Researcher: The target is a STAS/SEC14 domain-containing protein from Pontibacter: MHLASQHNFQLQTVYEDEYLKVEIDEKQSFIYVEWYKHPSSDKFRQLFQKLAAITIDNKIEYWLSDARAIHYLEFSDQNWLLQTVAPLLKKSTLKKFARVTTKEGLALMDATRIYSGIEQQRDFEVKTKFELFISKEAALDWLYDGDYH

The starting nanobody, numbered sequentially along its chain, is: DVQLVESGGGLVHPGGSLRLSCAASGRTDSILVMGWFRQAPGKDREFVAAILLSDDSTYYADSVQGRFTISRDNDKNSVYLQMNSLKPEDTAVYYCAALGRGGLGLLGLLTVYWGRGTQVTVSS

Here is the predicted structure of the unmutated complex.
């Protein structure tokens, strides 16, 4: 437990626009995504594909997404993620994905539906664990719990 | 394992009112949020309203704000959607939903449970 709280990230910004900032720590195989505002469906899908490419190209194992600025994901975008994520995860080294949200974001149930739906798919080759948090500290503690050896 | 049973749907004239009910059974102590979604023909399912069971905070879609009210019983196993000033565009199948913990501990796997839906038709 206390080993997970001793993070010394050396983050470099690898992408930034009006919707998000993407930082990575290559040595720790860590990606940090901070969302600034909610994009349109088309832009969301484009940005997600960019994030997936960065994650695969840099062999990222731990993804922290600060999504407190994201609003409701339309059901069609939720379905798009459910159908798209499994092939991307098979190409990746991603072990854990943590999303930071708000109480309102939790109440919308969109992210929970996506993540539980991925875990209920019959493709057992995907081993990435997903979880939601209302604080960045809790998300970091979970990302490195048990894997920090 | 949460089961959700909706009731209260039906046909109503514009300007009328209807009250939907959703009863939860099973592992109800694991439920964090209960809410309502709807799906009109040819459209995506959309968020309507939700209530957090921890502090009774409520959230509404803009399209229903001021007309719909979500509430729950003292026993915490049922939620209600009071729908006032109904319009033809409120016509949809309404689904009860619950967000609950599936695992042990505070960071257990979260999941969404769905009811079967109840039809609401607003028509002259």
């Amino acid at each position: 437990m206390h080993l997970a709280s001793q993070h010394n990230f050396q983050l470099q910004t690898v992408y930034e626009d009006e919707y998000l900032k993407v930082e990575i720590d290559e040595k720790q195989s860590f990606i940090y995504v901070e969302w600034y505002k909610h994009p349109s469906s088309d832009k969301f899908r484009q940005l997600f594909q960019k994030l997936a490419a960065i994650t695969i190209d840099n062999k990222i194992e731990y993804w922290l997404s600060d999504a407190r600025a994201i609003h409701y994901l339309e059901f069609s975008d939720q379905n798009w993620l459910l159908q798209t994520v499994a092939p991307l995860l098979k190409k990746s080294t991603l072990k854990k994905f943590a999303r930071v949200t708000t109480k309102e974001g939790l109440a919308l149930m969109d992210a929970t539906r996506i993540y539980s739906g991925i875990e209920q798919q019959r493709d057992f080759e995907v081993k990435t664990k997903f979880e939601l948090f209302i604080s960045k500290e809790a998300a970091l503690d979970w990302l490195y719990d048990g894997d920090y050896h | 394992d949460v089961q959700l049973v909706e009731s209260g749907g039906g046909l109503v004239h514009p300007g009328g009112s209807l009250r939907l009910s959703c009863a939860a059974s099973g592992r109800t102590d694991s439920i964090l949020v209960m809410g309502w979604f709807r799906q009109a023909p040819g459209k995506d399912r959309e968020f309507v309203a939700a209530i957090l069971l921890s502090d009774d905070s409520t959230y509404y879609a803009d399209s229903v704000q001021g007309r719909f009210t979500i509430s729950r019983d003292n026993d915490k196993n049922s939620v209600y959607l009071q729908m006032n000033s109904l319009k033809p565009e409120d016509t949809a199948v309404y689904y009860c939903a619950a967000l609950g913990r599936g695992g042990l501990g505070l960071l257990g796997l979260l999941t969404v449970y769905w009811g079967r839906g109840t039809q609401v038709t607003v028509s002259s």

Modeller: All structures and binding effects here are predictions, and none is measured.

Researcher: Does Gly35Ala/Ala97Arg make the binder stick better?

Modeller: No, it is predicted to make binding far worse. In the starting binder, Ala97 in CDR3 rests against target Met109, which Gly35 in CDR1 just grazes. The mutant cannot be placed reliably on the target. Larger side chains may crowd the methionine, though neither swap is isolated.

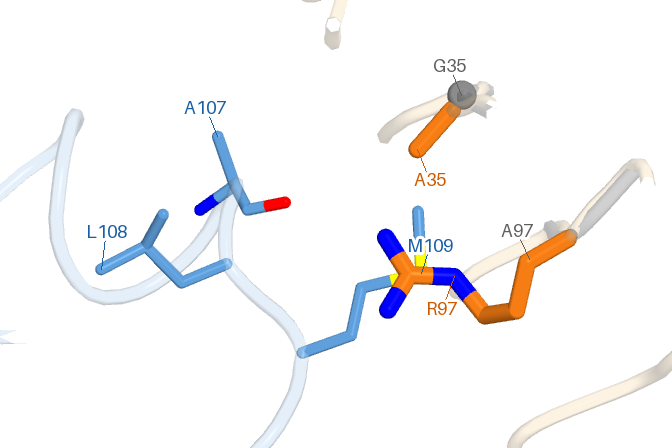
Gly35Ala/Ala97Arg is overlaid on the earlier pose near target Ala107, Leu108 and Met109, with old side chains gray, new ones orange and target residues blue. Only one of the repeated predictions is pictured each time, with dashes for its possible hydrogen bonds; the text goes by what most predictions agree on, which may be fewer bonds.

Researcher: Does Tyr59Arg improve the starting design's affinity?

Modeller: No, predicted affinity drops sharply. Binder Tyr59 in CDR2 lies against target Glu104 and Ala107, and with arginine no convincing complex emerges. A positive charge might seem to suit the glutamate, but the broad aromatic ring apparently matters more on this helical surface.

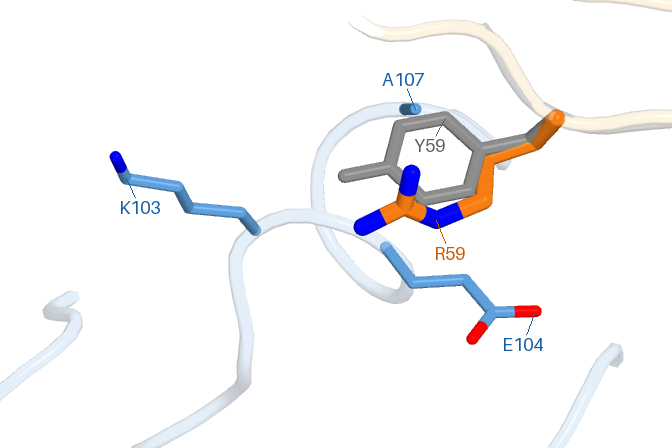
Tyr59Arg is overlaid on the earlier pose beside target Lys103, Glu104 and Ala107.

Researcher: What would you anticipate from Asp55Ser/Leu109Ser?

Modeller: A decline in modelled binding. Binder Asp55 in CDR2 forms a salt bridge with target Lys103, whereas serine finds no lasting partner. Binder Leu109 in CDR3 leans on target Glu119, and its replacement only brushes Glu119 and Glu131. Losing either the charge pair or the packing could account for the decline.

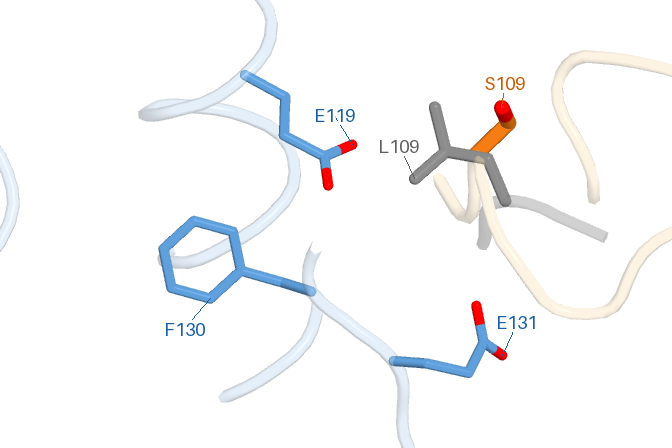
Leu109Ser is shown with target Glu119, Phe130 and Glu131.

Researcher: Does the binder hold on better with Tyr59Arg/Val112Trp?

Modeller: No, binding is predicted to be much worse than at the start. Binder Val112 in CDR3 sits against target Met109, Thr112 and Arg113, and the mutant has no dependable bound position. Tyr59Arg is already very damaging alone, so this says little about the tryptophan.

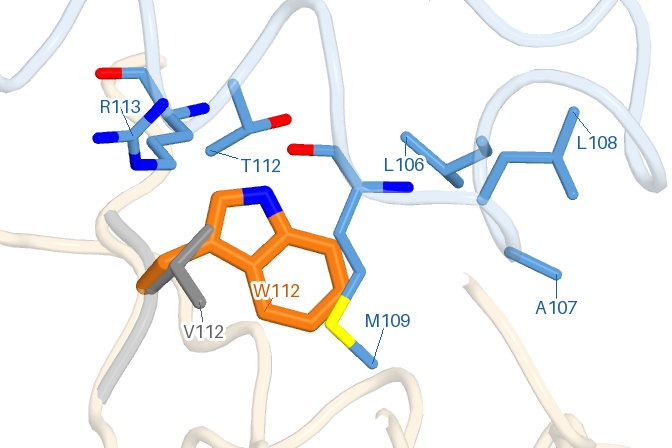
Val112Trp is overlaid on the earlier pose near target Met109, Thr112 and Arg113.

Researcher: Is affinity higher with Tyr59Ser/Ala97Ile?

Modeller: No, computed affinity falls steeply, and the binder's placement becomes uncertain. Serine probably cannot cover target Glu104 and Ala107 as the tyrosine does, while branched isoleucine may be too bulky beside target Met109. The two effects cannot be separated.

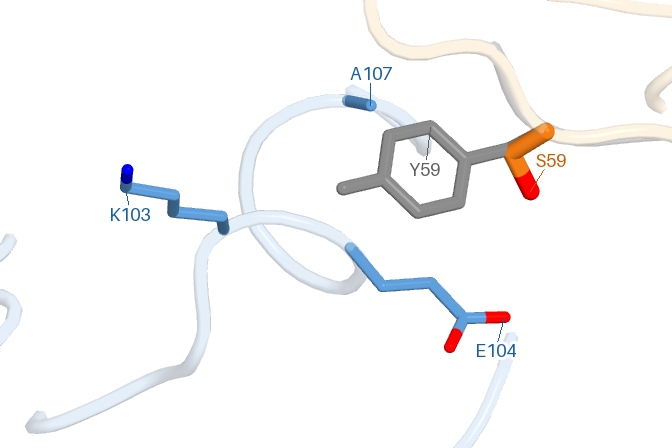
Tyr59Ser is overlaid on the earlier pose beside target Lys103, Glu104 and Ala107.

Researcher: What do you expect from Tyr59Gly/Ala97Ile?

Modeller: A large predicted decline, again without a trustworthy complex. Glycine removes the side chain facing target Glu104 and Ala107 and makes the backbone more flexible. Since this mutant also carries Ala97Ile, crowding at target Met109 remains another possible cause.

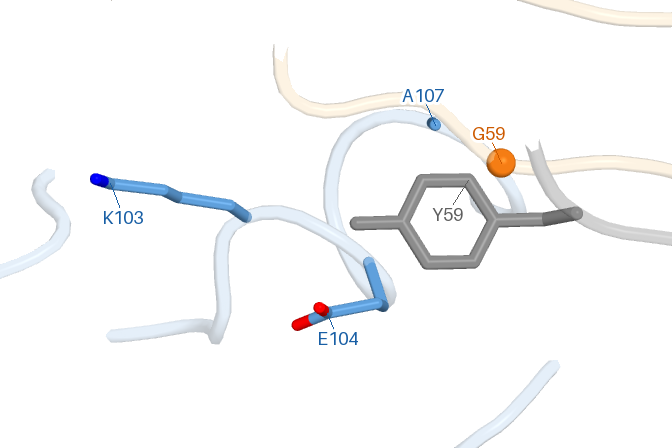
Tyr59Gly is shown with target Lys103, Glu104 and Ala107.

Researcher: Does Gly35Asp/Leu99Pro help the binder stick?

Modeller: No, modelled binding is far worse, with no clear docking arrangement. Binder Leu99 in CDR3 originally meets target Leu106, Met109 and Thr112. Proline could distort that loop, and aspartate would put a charge beside the target's nonpolar Met109. Either might disrupt the fit.

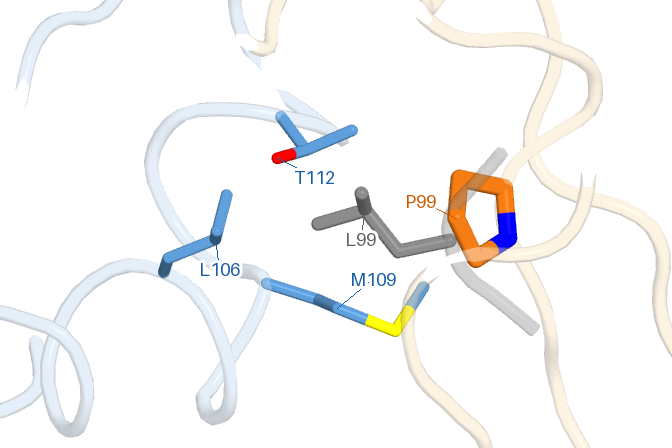
Leu99Pro is shown with target Leu106, Met109 and Thr112.

Researcher: Does Leu110Ser improve affinity?

Modeller: No, predicted affinity is about steady, so the starting sequence remains the best design so far. Binder Leu110 in CDR3 contacts target Leu132, while serine only skims target Thr112 and Ser116. That hydrophobic contact seems to contribute little here.

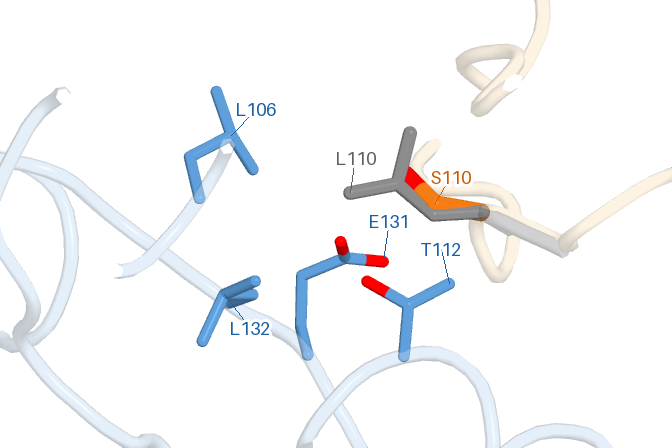
Leu110Ser is shown with target Leu106, Thr112, Glu131 and Leu132.

Researcher: What outcome would you anticipate for Leu109Lys?

Modeller: An improvement in predicted binding, making this the best design so far. Where the binder's leucine simply rests against target Glu119, lysine forms a salt bridge with it and a hydrogen bond to the backbone of target Phe130. A long, positively charged side chain plausibly suits this acidic spot better.

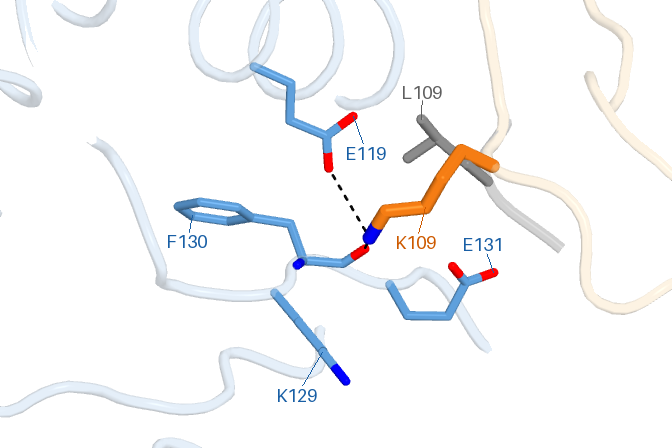
Leu109Lys is shown with target Glu119, Lys129, Phe130 and Glu131.

Researcher: With Leu109Lys carried forward, does Ala50Tyr/Tyr59Asn make the binder stick better?

Modeller: No, it is expected to weaken binding. In CDR2, the new Tyr50 keeps alanine's contact with target Ala107 and adds Leu108, but Asn59 has no consistent contact. Binder Leu110 gains target Leu106, while binder Phe37 loses target Met109 and binder Leu52 loses target Lys103 and Ala107. A ring at position 50 apparently does not replace the one at 59, and may displace its neighbours.

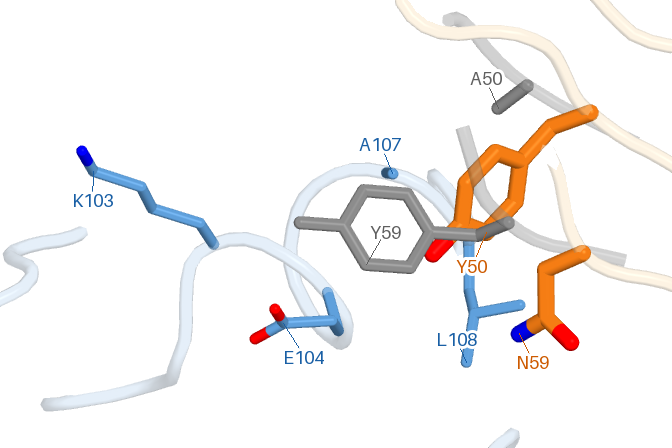
Ala50Tyr/Tyr59Asn is shown with target Lys103, Glu104, Ala107 and Leu108.

Researcher: Does Ala98Val/Val112Phe raise affinity?

Modeller: Yes, computed affinity improves, and both swaps join Leu109Lys in the best design so far. Binder position 98 in CDR3 hardly reaches target Met109 with either side chain. Binder Phe112 keeps valine's contacts with target Met109 and Arg113, gives up Thr112, and hydrogen-bonds through its own backbone to target Ser116. The binder's framework Trp114 also comes to rest on Arg113. The contacts point toward the phenylalanine, but this mutant does not isolate it.

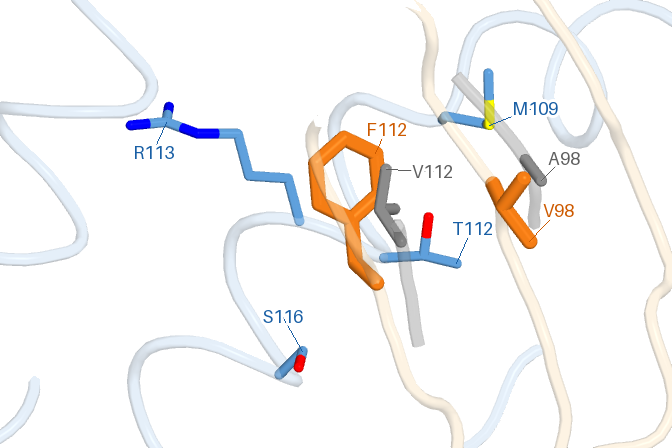
Ala98Val/Val112Phe is shown with target Met109, Thr112, Arg113 and Ser116.

Researcher: What would adding Ala50Thr/Leu52Met do?

Modeller: It brings a large decline in predicted binding. Binder Thr50 still touches target Ala107 and adds a hydrogen bond to its backbone. Binder Leu52 in CDR2 spans target Lys103 and Ala107, whereas methionine keeps only Ala107. Elsewhere, binder Asp44 gains packing and a hydrogen bond with target Ser76, and binder Trp114 loses target Arg113. CDR2 may fit the helix less well, but the contacts do not explain so large a loss.

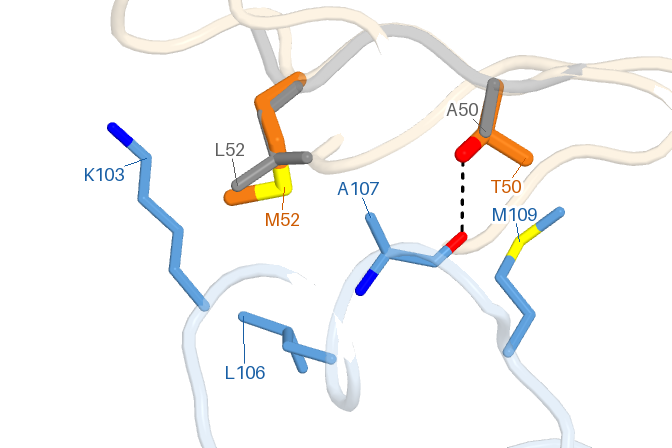
Ala50Thr/Leu52Met is shown with target Lys103, Leu106, Ala107 and Met109.

Researcher: Does Leu52Trp give the binder a better grip?

Modeller: No, modelled binding gets worse. Tryptophan stays against target Lys103 and hydrogen-bonds to its backbone, but trades target Ala107 for Leu106. Binder Ser57 also gains a hydrogen bond to Lys103. However, binder Arg101 loses its salt bridge to target Glu131, and binder Trp114 leaves target Arg113. The large ring may shift the binder enough to outweigh its local gains.

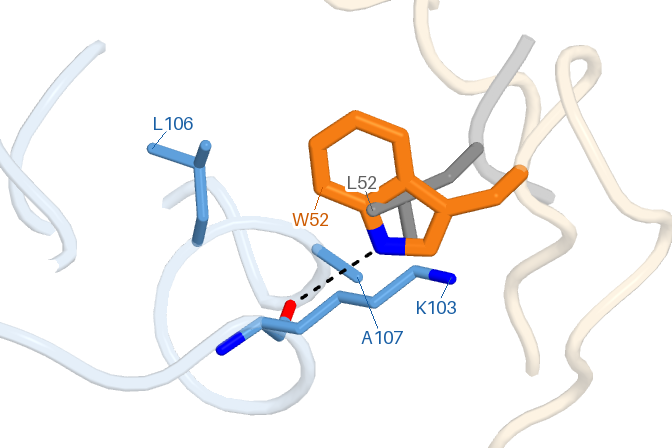
Leu52Trp is shown with target Lys103, Leu106 and Ala107.

Researcher: Does Val98Ala/Leu99Ala improve affinity?

Modeller: Yes, predicted affinity rises, and this becomes the best design so far. Binder position 98 returns to its original alanine, still only grazing target Met109. Binder Ala99 reaches target Met109 and Thr112, just as the leucine it replaces does. Binder Leu110 gains target Tyr115, while binder Trp114 loses target Arg113. Less bulk may let CDR3 settle more comfortably, though neither swap can take sole credit.

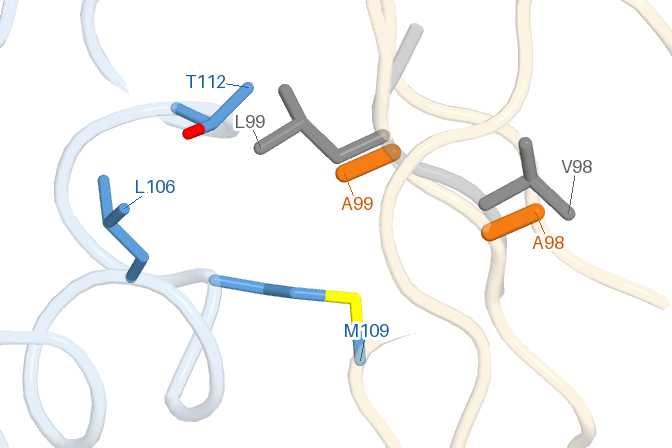
Val98Ala/Leu99Ala is shown with target Leu106, Met109 and Thr112.

Researcher: What would you anticipate from Gly35His/Leu52Pro on that design?

Modeller: A severe decline in computed binding, with no reliable bound arrangement. Histidine may crowd target Met109, while proline may bend CDR2 and remove leucine's contacts with target Lys103 and Ala107. Neither swap is kept.

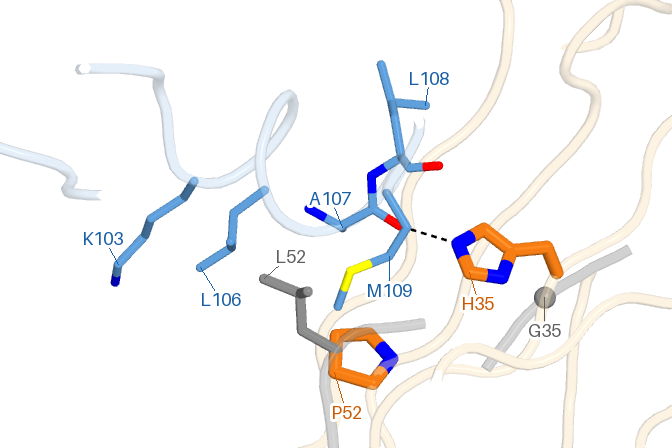
Gly35His/Leu52Pro is shown with target Lys103, Leu106, Ala107, Leu108 and Met109.

Researcher: Which design is best overall?

Modeller: The one carrying Leu99Ala/Leu109Lys/Val112Phe, which has a confidently modelled interface and is predicted to bind far better than the start: DVQLVESGGGLVHPGGSLRLSCAASGRTDSILVMGWFRQAPGKDREFVAAILLSDDSTYYADSVQGRFTISRDNDKNSVYLQMNSLKPEDTAVYYCAAAGRGGLGLLGKLTFYWGRGTQVTVSS

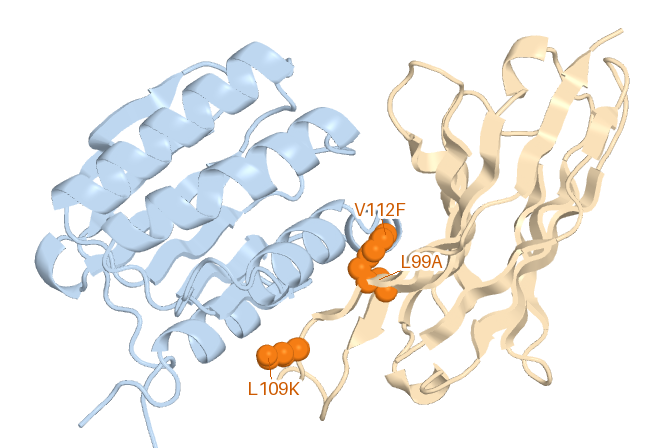
The whole final complex shows the target in pale blue and the binder in pale orange, with the Leu99Ala/Leu109Lys/Val112Phe side chains as orange spheres.

Researcher: So what does this target want from a binder?

Modeller: The predictions favor a close, largely nonpolar fit around target Ala107 and Met109. Binder Val33, Phe37, Ala97, Ala99 and Phe112 surround the methionine, mixing small side chains with aromatic rings. In CDR2, the predictions favor keeping small Ala50, aliphatic Leu52 and especially aromatic Tyr59 against target Ala107, with acidic Asp55 facing target Lys103. The binder's framework extends the interface, with Phe37 and Phe47 on target Tyr72, and Asp44, Arg45 and Trp114 on target Phe75, although no swap tests these positions.

Positive charge in CDR3 also appears useful. Binder Arg101 pairs with target Glu131, and lysine is favored at binder position 109, although its salt bridge to target Glu119 is not among the final design's contacts. Binder position 110 seems more forgiving.

The predictions disfavor replacing binder Tyr59 or Leu52, enlarging Gly35, Ala50 or Ala97, and putting proline at 52 or 99. Of those, only Tyr59Arg and Leu52Trp are isolated, so the other cautions rest on paired swaps. An added hydrogen bond is not enough to improve predicted binding when the surrounding fit suffers.